Q: How does a small protein grip a site that offers both a strand edge, whose backbone needs hydrogen-bond partners, and a helical patch where greasy side chains lie among polar ones? The target is oxidized purine nucleoside triphosphate hydrolase from Negativicutes.

Its sequence is: MRDTSLVYPVDSRGRVLLGRKKRGMGFGKWNGFGGKIEKGETMRQCAVRELREECGLIARTQDLELAAELYFQNTEDPEWSHAGIVYLVRIWSGAPAVSDEMEPRWFSPDALPFDRMWQADCQWLPLILKGKKIRGVIHFAEDGDTVTGYEFSEMK

The starting 66-residue minibinder is: NDDDGFIIRMLPDKKGVTLTLETPSRKRVYRYPPIYNSLPWAALTRHFLDKFFKFDDGNDNDDDDQ

Predicted starting complex, target first:
């Protein structure tokens, strides 16, 4: 599987923008904004492109803050395994808008919708919102959804 | 100076769930019974976040009464 980007916008009040998936895999779940890297782009370019496509926010690649380098491992399906590069962003133009893919909404970090998020995302999002910069491996069951364990360490 | 690094590890096994919280000078290991393998994901996540942030802050006042 191709490597992916993920971006979480954070406003001046410390709220995080999530999008509710409107179609396809993960329908109804709240997620950050991102997707698979395309040929000829950097991961930061992928992140900015996906952010604009999914919620209308326009950010510069230099304003992305690296928050996590994650490695998703599936022992039963090694070809599924891939990296996910996670960014926060605090500087953008435009306002959140509904897209074909996502319905955006602001959440307080104290009221994250864990019951309606991917199992894996729940593990890193609170850490990075508290200012931790992490590198980690997340182990998945064959279904590619069930987390069977993880290890995170702080990046310097 | 434990703020310079950490490791957090959550590993289900046949005896339950093992949570390891480690810094350069401290280590705590919490072992939970098998029911934690089947807890709702949101409850498990909140529980582990509480343990991590109390450990990371250097606060040892909280009892492990799980």
């Amino acid at each position: 599987m191709r490597d992916t980007s993920l971006v979480y916008p954070v406003d001046s009040r410390g709220r995080v923008l999530l999008g509710r998936k409107k179609r396809g895999m993960g329908f109804g779940k709240w997620n950050g904004f991102g997707g698979k890297i395309e040929k000829g782009e950097t991961m930061r370019q992928c992140a900015v492109r996906e952010l604009r496509e999914e919620c209308g926010l326009i950010a510069r690649t230099q304003d992305l803050e690296l928050a996590a380098e994650l490695y998703f491992q599936n022992t039963e399906d090694p070809e599924w395994s891939h990296a996910g590069i996670v960014y926060l962003v605090r500087i953008w133009s435009g306002a959140p808008a509904v897209s074909d893919e996502m319905e955006p909404r602001w959440f307080s970090p104290d009221a994250l919708p864990f019951d309606r998020m991917w199992q894996a995302d729940c593990q890193w999002l609170p850490l990075i919102l508290k200012g931790k910069k992490i590198r980690g491996v997340i182990h998945f069951a064959e279904d590619g959804d069930t987390v069977t364990g993880y290890e995170f360490s702080e990046m310097k | 100076n434990d703020d310079d690094g950490f490791i957090i590890r959550m590993l289900p096994d046949k005896k339950g769930v093992t949570l390891t919280l480690e810094t350069p000078s401290r280590k705590r290991v919490y072992r939970y019974p098998p029911i934690y393998n089947s807890l709702p994901w949101a409850a498990l996540t909140r529980h582990f976040l509480d343990k991590f942030f109390k450990f990371d802050d250097g606060n040892d006042n909280d009892d492990d009464d799980q």

A: This binder pairs its first strand with target Y150, F152 and E154, and lays its second helix across target F114, C122 and L127. All structures and binding effects here are computed, not measured. Each mutant is compared with the reference, the best design so far.

Q: What does P12I do in the binder's first strand?

A: It brings a large predicted loss. Both residues contact target T148, and isoleucine, having the amide hydrogen that proline lacks, adds a backbone hydrogen bond there. However, binder W41 loses target Q119's backbone bond and its Q123 contact, and binder I8 loses its packing against target F152, which may outweigh that addition.

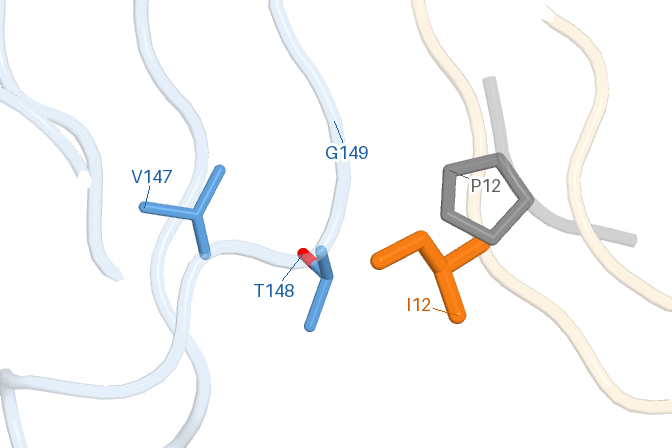
P12I beside target V147, T148 and G149, with the old side chain gray, the new one orange and target residues blue. These views use one predicted model apiece and draw its polar contacts as dashes; the text counts only contacts that most of the models share.

Q: And W41Y, in the second helix?

A: It underperforms badly in silico. Tryptophan nestles among target Q119, C122, Q123 and V147 and hydrogen-bonds to the Q119 backbone. The mutant cannot be placed reliably; tyrosine probably fails to match the indole's breadth and donor position.

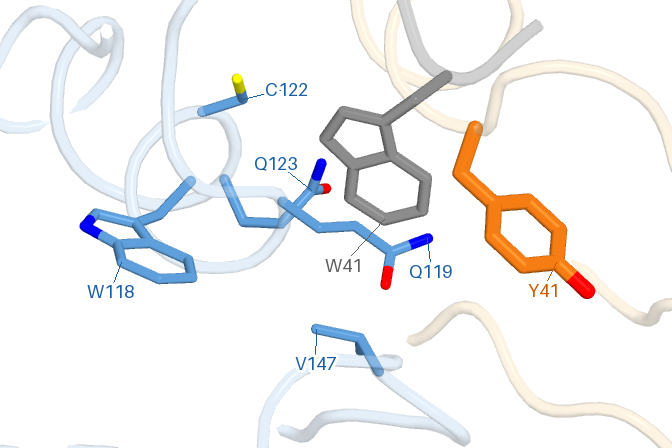
W41Y laid onto the earlier pose, near target Q119, C122, Q123 and V147.

Q: How does R9K fare on the strand?

A: It is expected to reduce affinity. Lysine still touches target E151 but lacks arginine's salt bridge, and neighboring binder I7 and I8 lose packing. Arginine's reach and forked tip seem to matter beyond its charge.

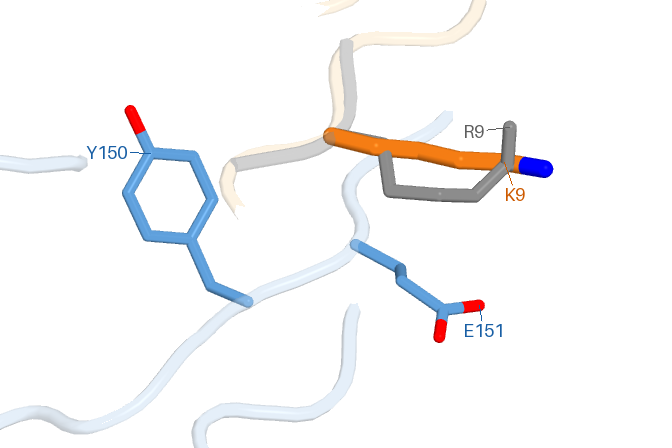
R9K with target Y150 and E151.

Q: What about I8L next door?

A: The predicted loss is large. Isoleucine meets target F152 through both backbone bonding and packing, while the leucine mutant has no dependable pose. Branching near the backbone favors strands, which may explain why these isomers differ.

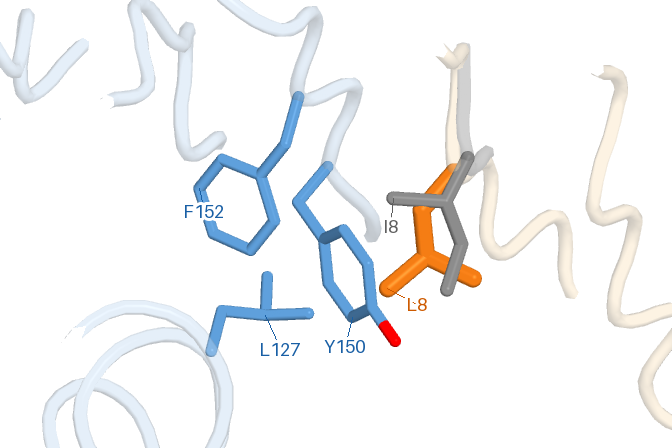
I8L with target L127, Y150 and F152.

Q: And D4E, in the loop before the strand?

A: This mutant falls far behind in silico. Aspartate grazes target E154 and K156, glutamate only E154. Binder W41 also loses its bond to target Q119 and its Q123 contact, but the local contacts do not explain the result.

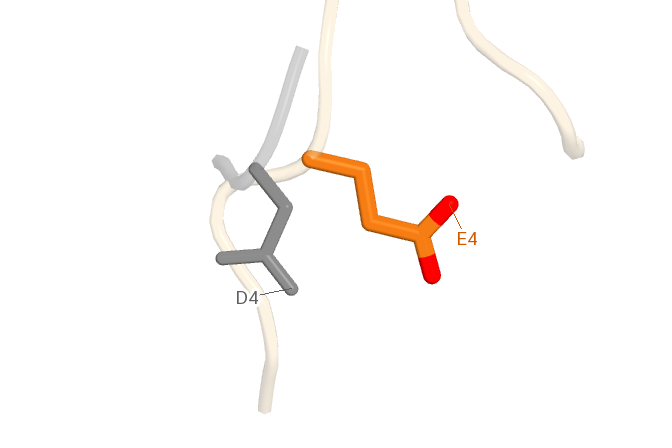
D4E, with no target residue near enough to draw.

Q: What happens with W41H in the helix?

A: Affinity is expected to drop sharply. No trustworthy pose replaces tryptophan's fit between target Q119 and V147. Histidine, like tyrosine, is aromatic and can donate a hydrogen bond, so the larger ring system is probably what both lack.

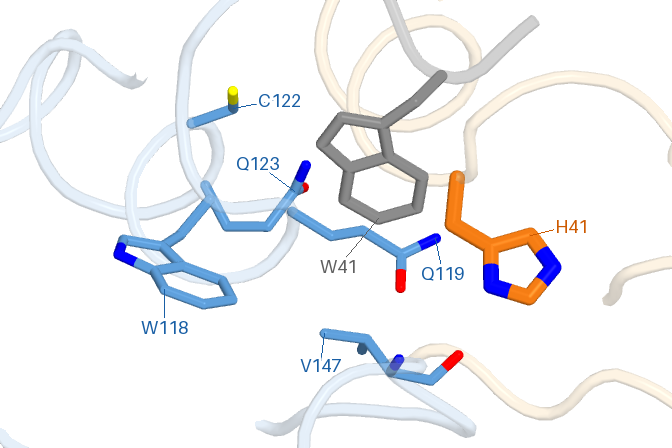
W41H laid onto the earlier pose, near target Q119, C122, Q123 and V147.

Q: What about D56L, farther along that helix?

A: It gives a large predicted gain and becomes the reference. Aspartate's salt bridge to target K132 gives way to a glancing contact, binder F52 leaves K132, and binder T45 adds packing against target Q123. Exposed salt bridges often contribute little, and leucine may stabilize the helix, though the contacts alone do not account for the gain.

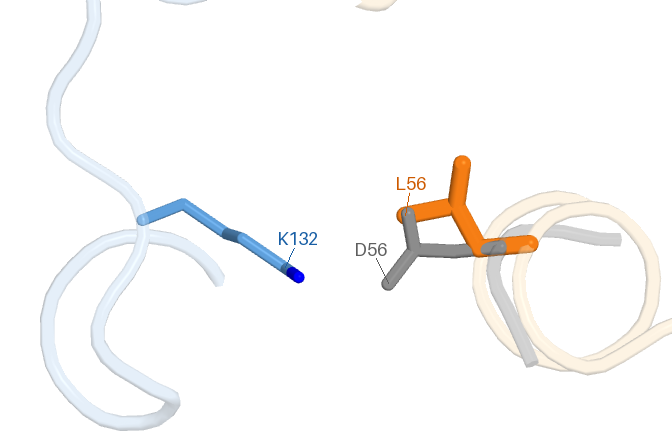
D56L with target K132.

Q: With L56 in place, what does T45V do in the same helix?

A: No real change is predicted. Valine, similar in shape to threonine, keeps target F114 and C122 but gives up the hydrogen bond and packing with Q123. The hydroxyl appears dispensable, though the reference keeps T45.

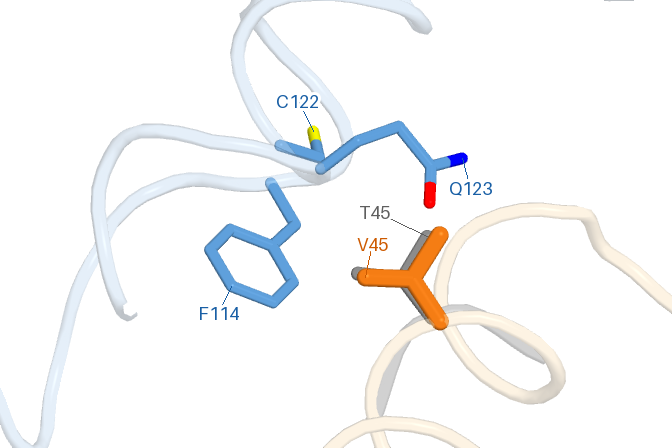
T45V with target F114, C122 and Q123.

Q: And its neighbor, R46I?

A: It comes out level in silico. Isoleucine retains contact with target F114 and drops arginine's hydrogen bond to the target L112 backbone, suggesting that this bond adds little.

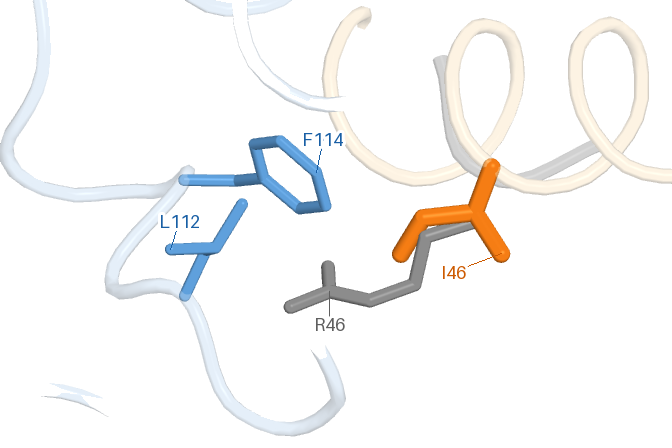
R46I with target L112 and F114.

Q: Back on the strand, what about I7F?

A: Predicted affinity holds steady. Either side chain rests against target E151, and the ring finds no new partner.

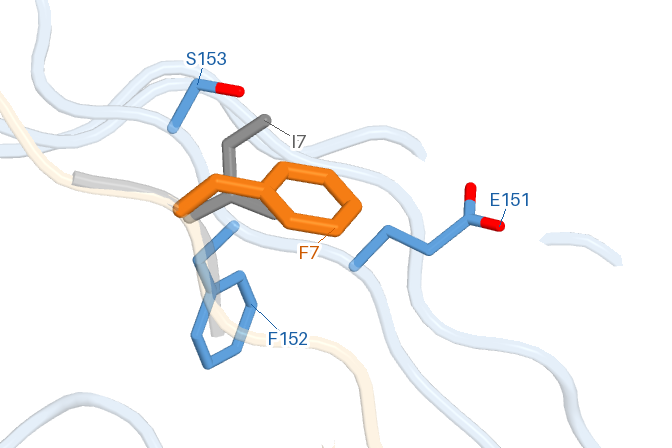
I7F with target E151, F152 and S153.

Q: How does the adjacent substitution F6T fare?

A: It underperforms heavily in silico. Phenylalanine lies against target K132, I134 and E154 and pairs with the E154 backbone. Threonine instead hydrogen-bonds to target E151 in an altered pose, so the ring probably anchors this end of the strand.

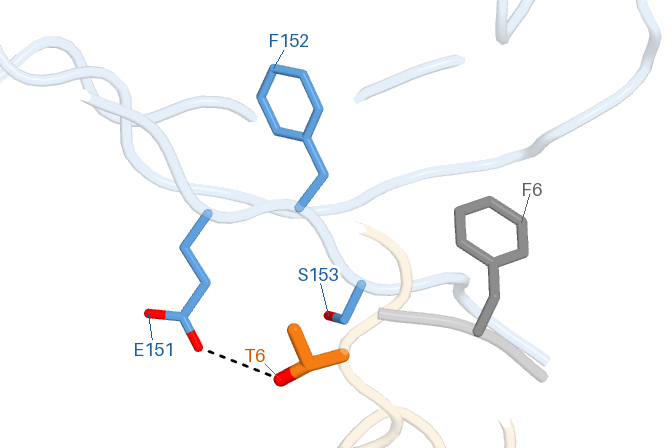
F6T with the old binder laid onto the new pose, near target E151, F152 and S153.

Q: And I7S?

A: The prediction is essentially unchanged. Contact moves from target E151 to S153. Since serine and phenylalanine both serve, this side chain seems to contribute little.

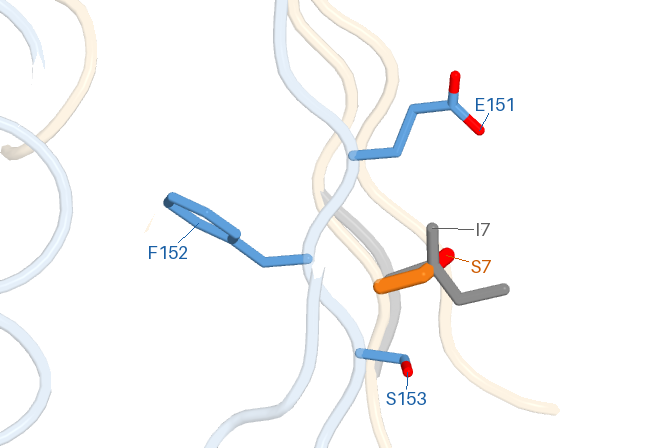
I7S with target E151, F152 and S153.

Q: What does D4Q do in the loop?

A: It is neutral in silico. Glutamine, like aspartate, only brushes target E154. It is as long as glutamate, so length alone is unlikely to explain D4E, although that substitution had a different reference.

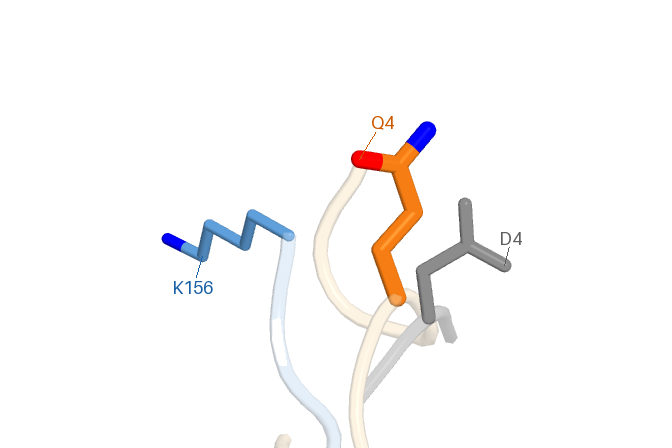
D4Q with target K156.

Q: What about M10T on the strand?

A: Neither gain nor loss is predicted. Threonine keeps the backbone pairing and packing with target Y150, adds a hydrogen bond to that backbone, and loses target G149. The new bond may offset binder W41's lost interactions with target Q119, Q123 and V147.

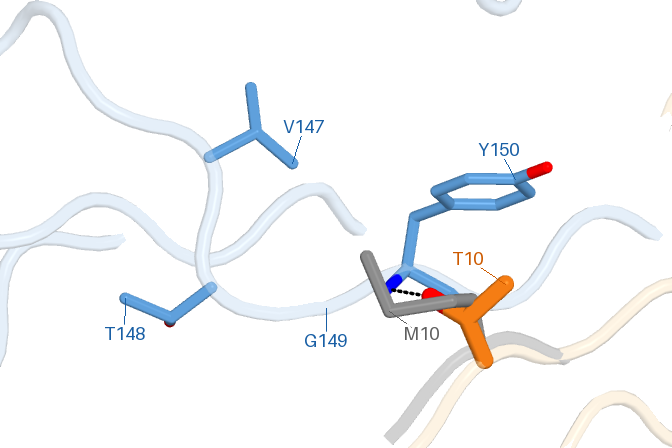
M10T with target V147, T148, G149 and Y150.

Q: How does P12I fare in the reference carrying L56?

A: Here it is expected to enhance affinity, and it joins the reference. Proline's packing against target T148 becomes a backbone hydrogen bond. Binder T45 loses packing with target Q123, but this time binder W41 and I8 keep their contacts. Perhaps L56 lets the strand pairing extend without disturbing them.

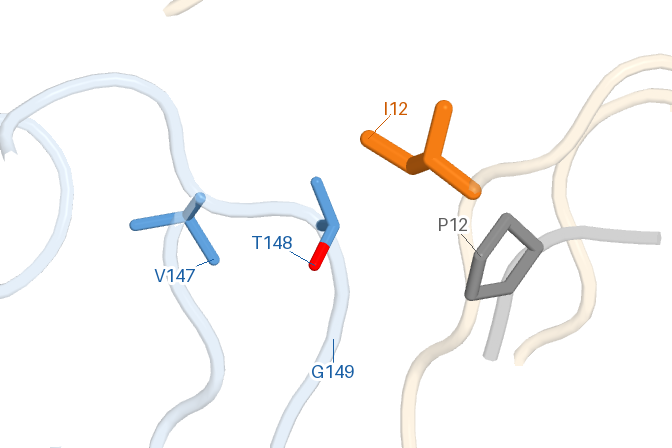
P12I with target V147, T148 and G149.

Q: And L11T, just before it?

A: The mutant ties with the new reference in silico. Both residues merely skim target T148 and G149, leaving little to gain or lose.

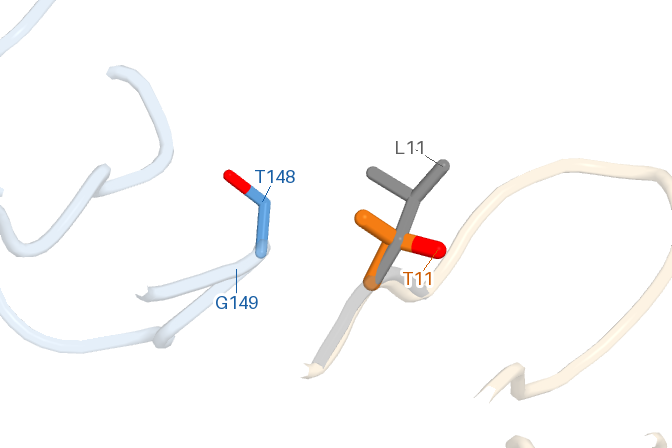
L11T with target T148 and G149.

Q: What does R46W do in the helix?

A: It is a predicted loss. Tryptophan keeps arginine's contact with target F114 and also reaches D110. Isoleucine was tolerated in an earlier reference, so a bulky ring beside that carboxylate is a likelier cause than the missing charge.

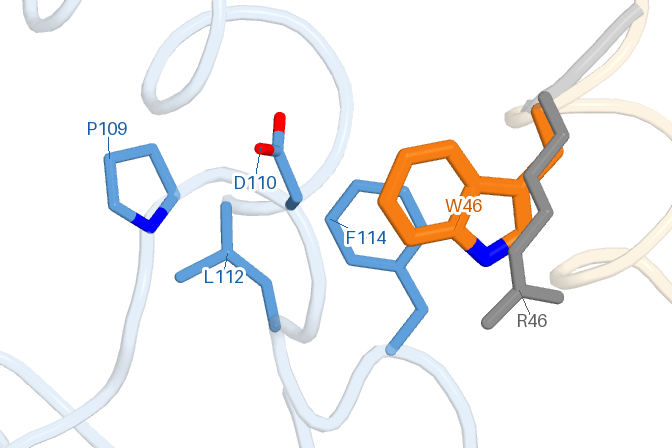
R46W with target P109, D110, L112 and F114.

Q: And L11F on the strand?

A: Expected affinity stays about the same, so L11 remains. The ring, like leucine, hardly reaches target T148 and G149. Binder D4 gains a salt bridge and a backbone hydrogen bond with target K156, without evident benefit.

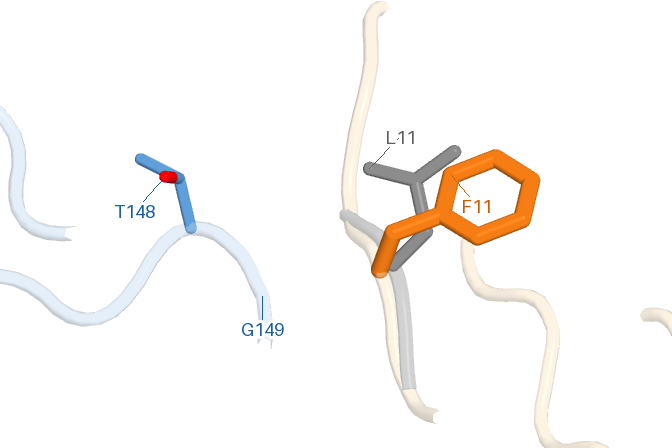
L11F with target T148 and G149.

Q: Which design is best overall?

A: The one carrying D56L and P12I, which far outperforms the start in silico and has a confidently predicted interface.

Its sequence is: NDDDGFIIRMLIDKKGVTLTLETPSRKRVYRYPPIYNSLPWAALTRHFLDKFFKFLDGNDNDDDDQ

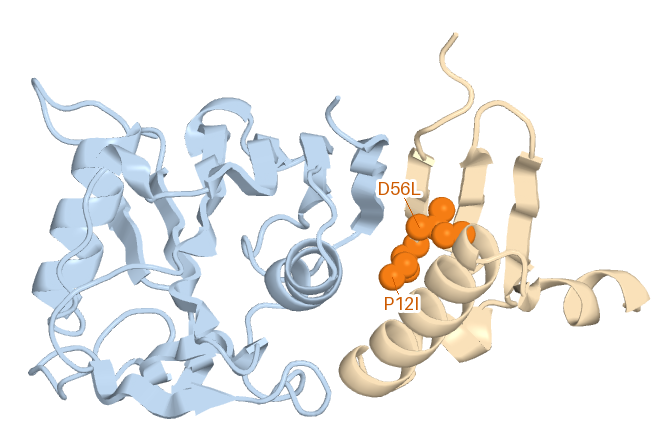
The final complex, with the target pale blue, the binder pale orange, and the side chains from P12I and D56L as orange spheres.

Q: What does this target want from a binder?

A: The predictions favor a strand whose positions 6, 8, 10 and 12 pair with the backbone of target E154, F152, Y150 and T148. It does best with aromatic F6, branched I8, and R9 bridging to target E151. On the binder's helix, they favor the full indole of W41 between target Q119 and V147, while hydrophobic L49, F52 and F53, never varied here, cover target F114, P126 and L127. Leucine is preferred to aspartate at binder position 56, and isoleucine at 12 helps only alongside it.

Binder positions 7, 10, 11 and 45 tolerate the substitutions tried. The predictions argue against smaller rings at 41, threonine at 6, leucine at 8, lysine at 9, tryptophan at 46 and, for unclear reasons, glutamate at 4.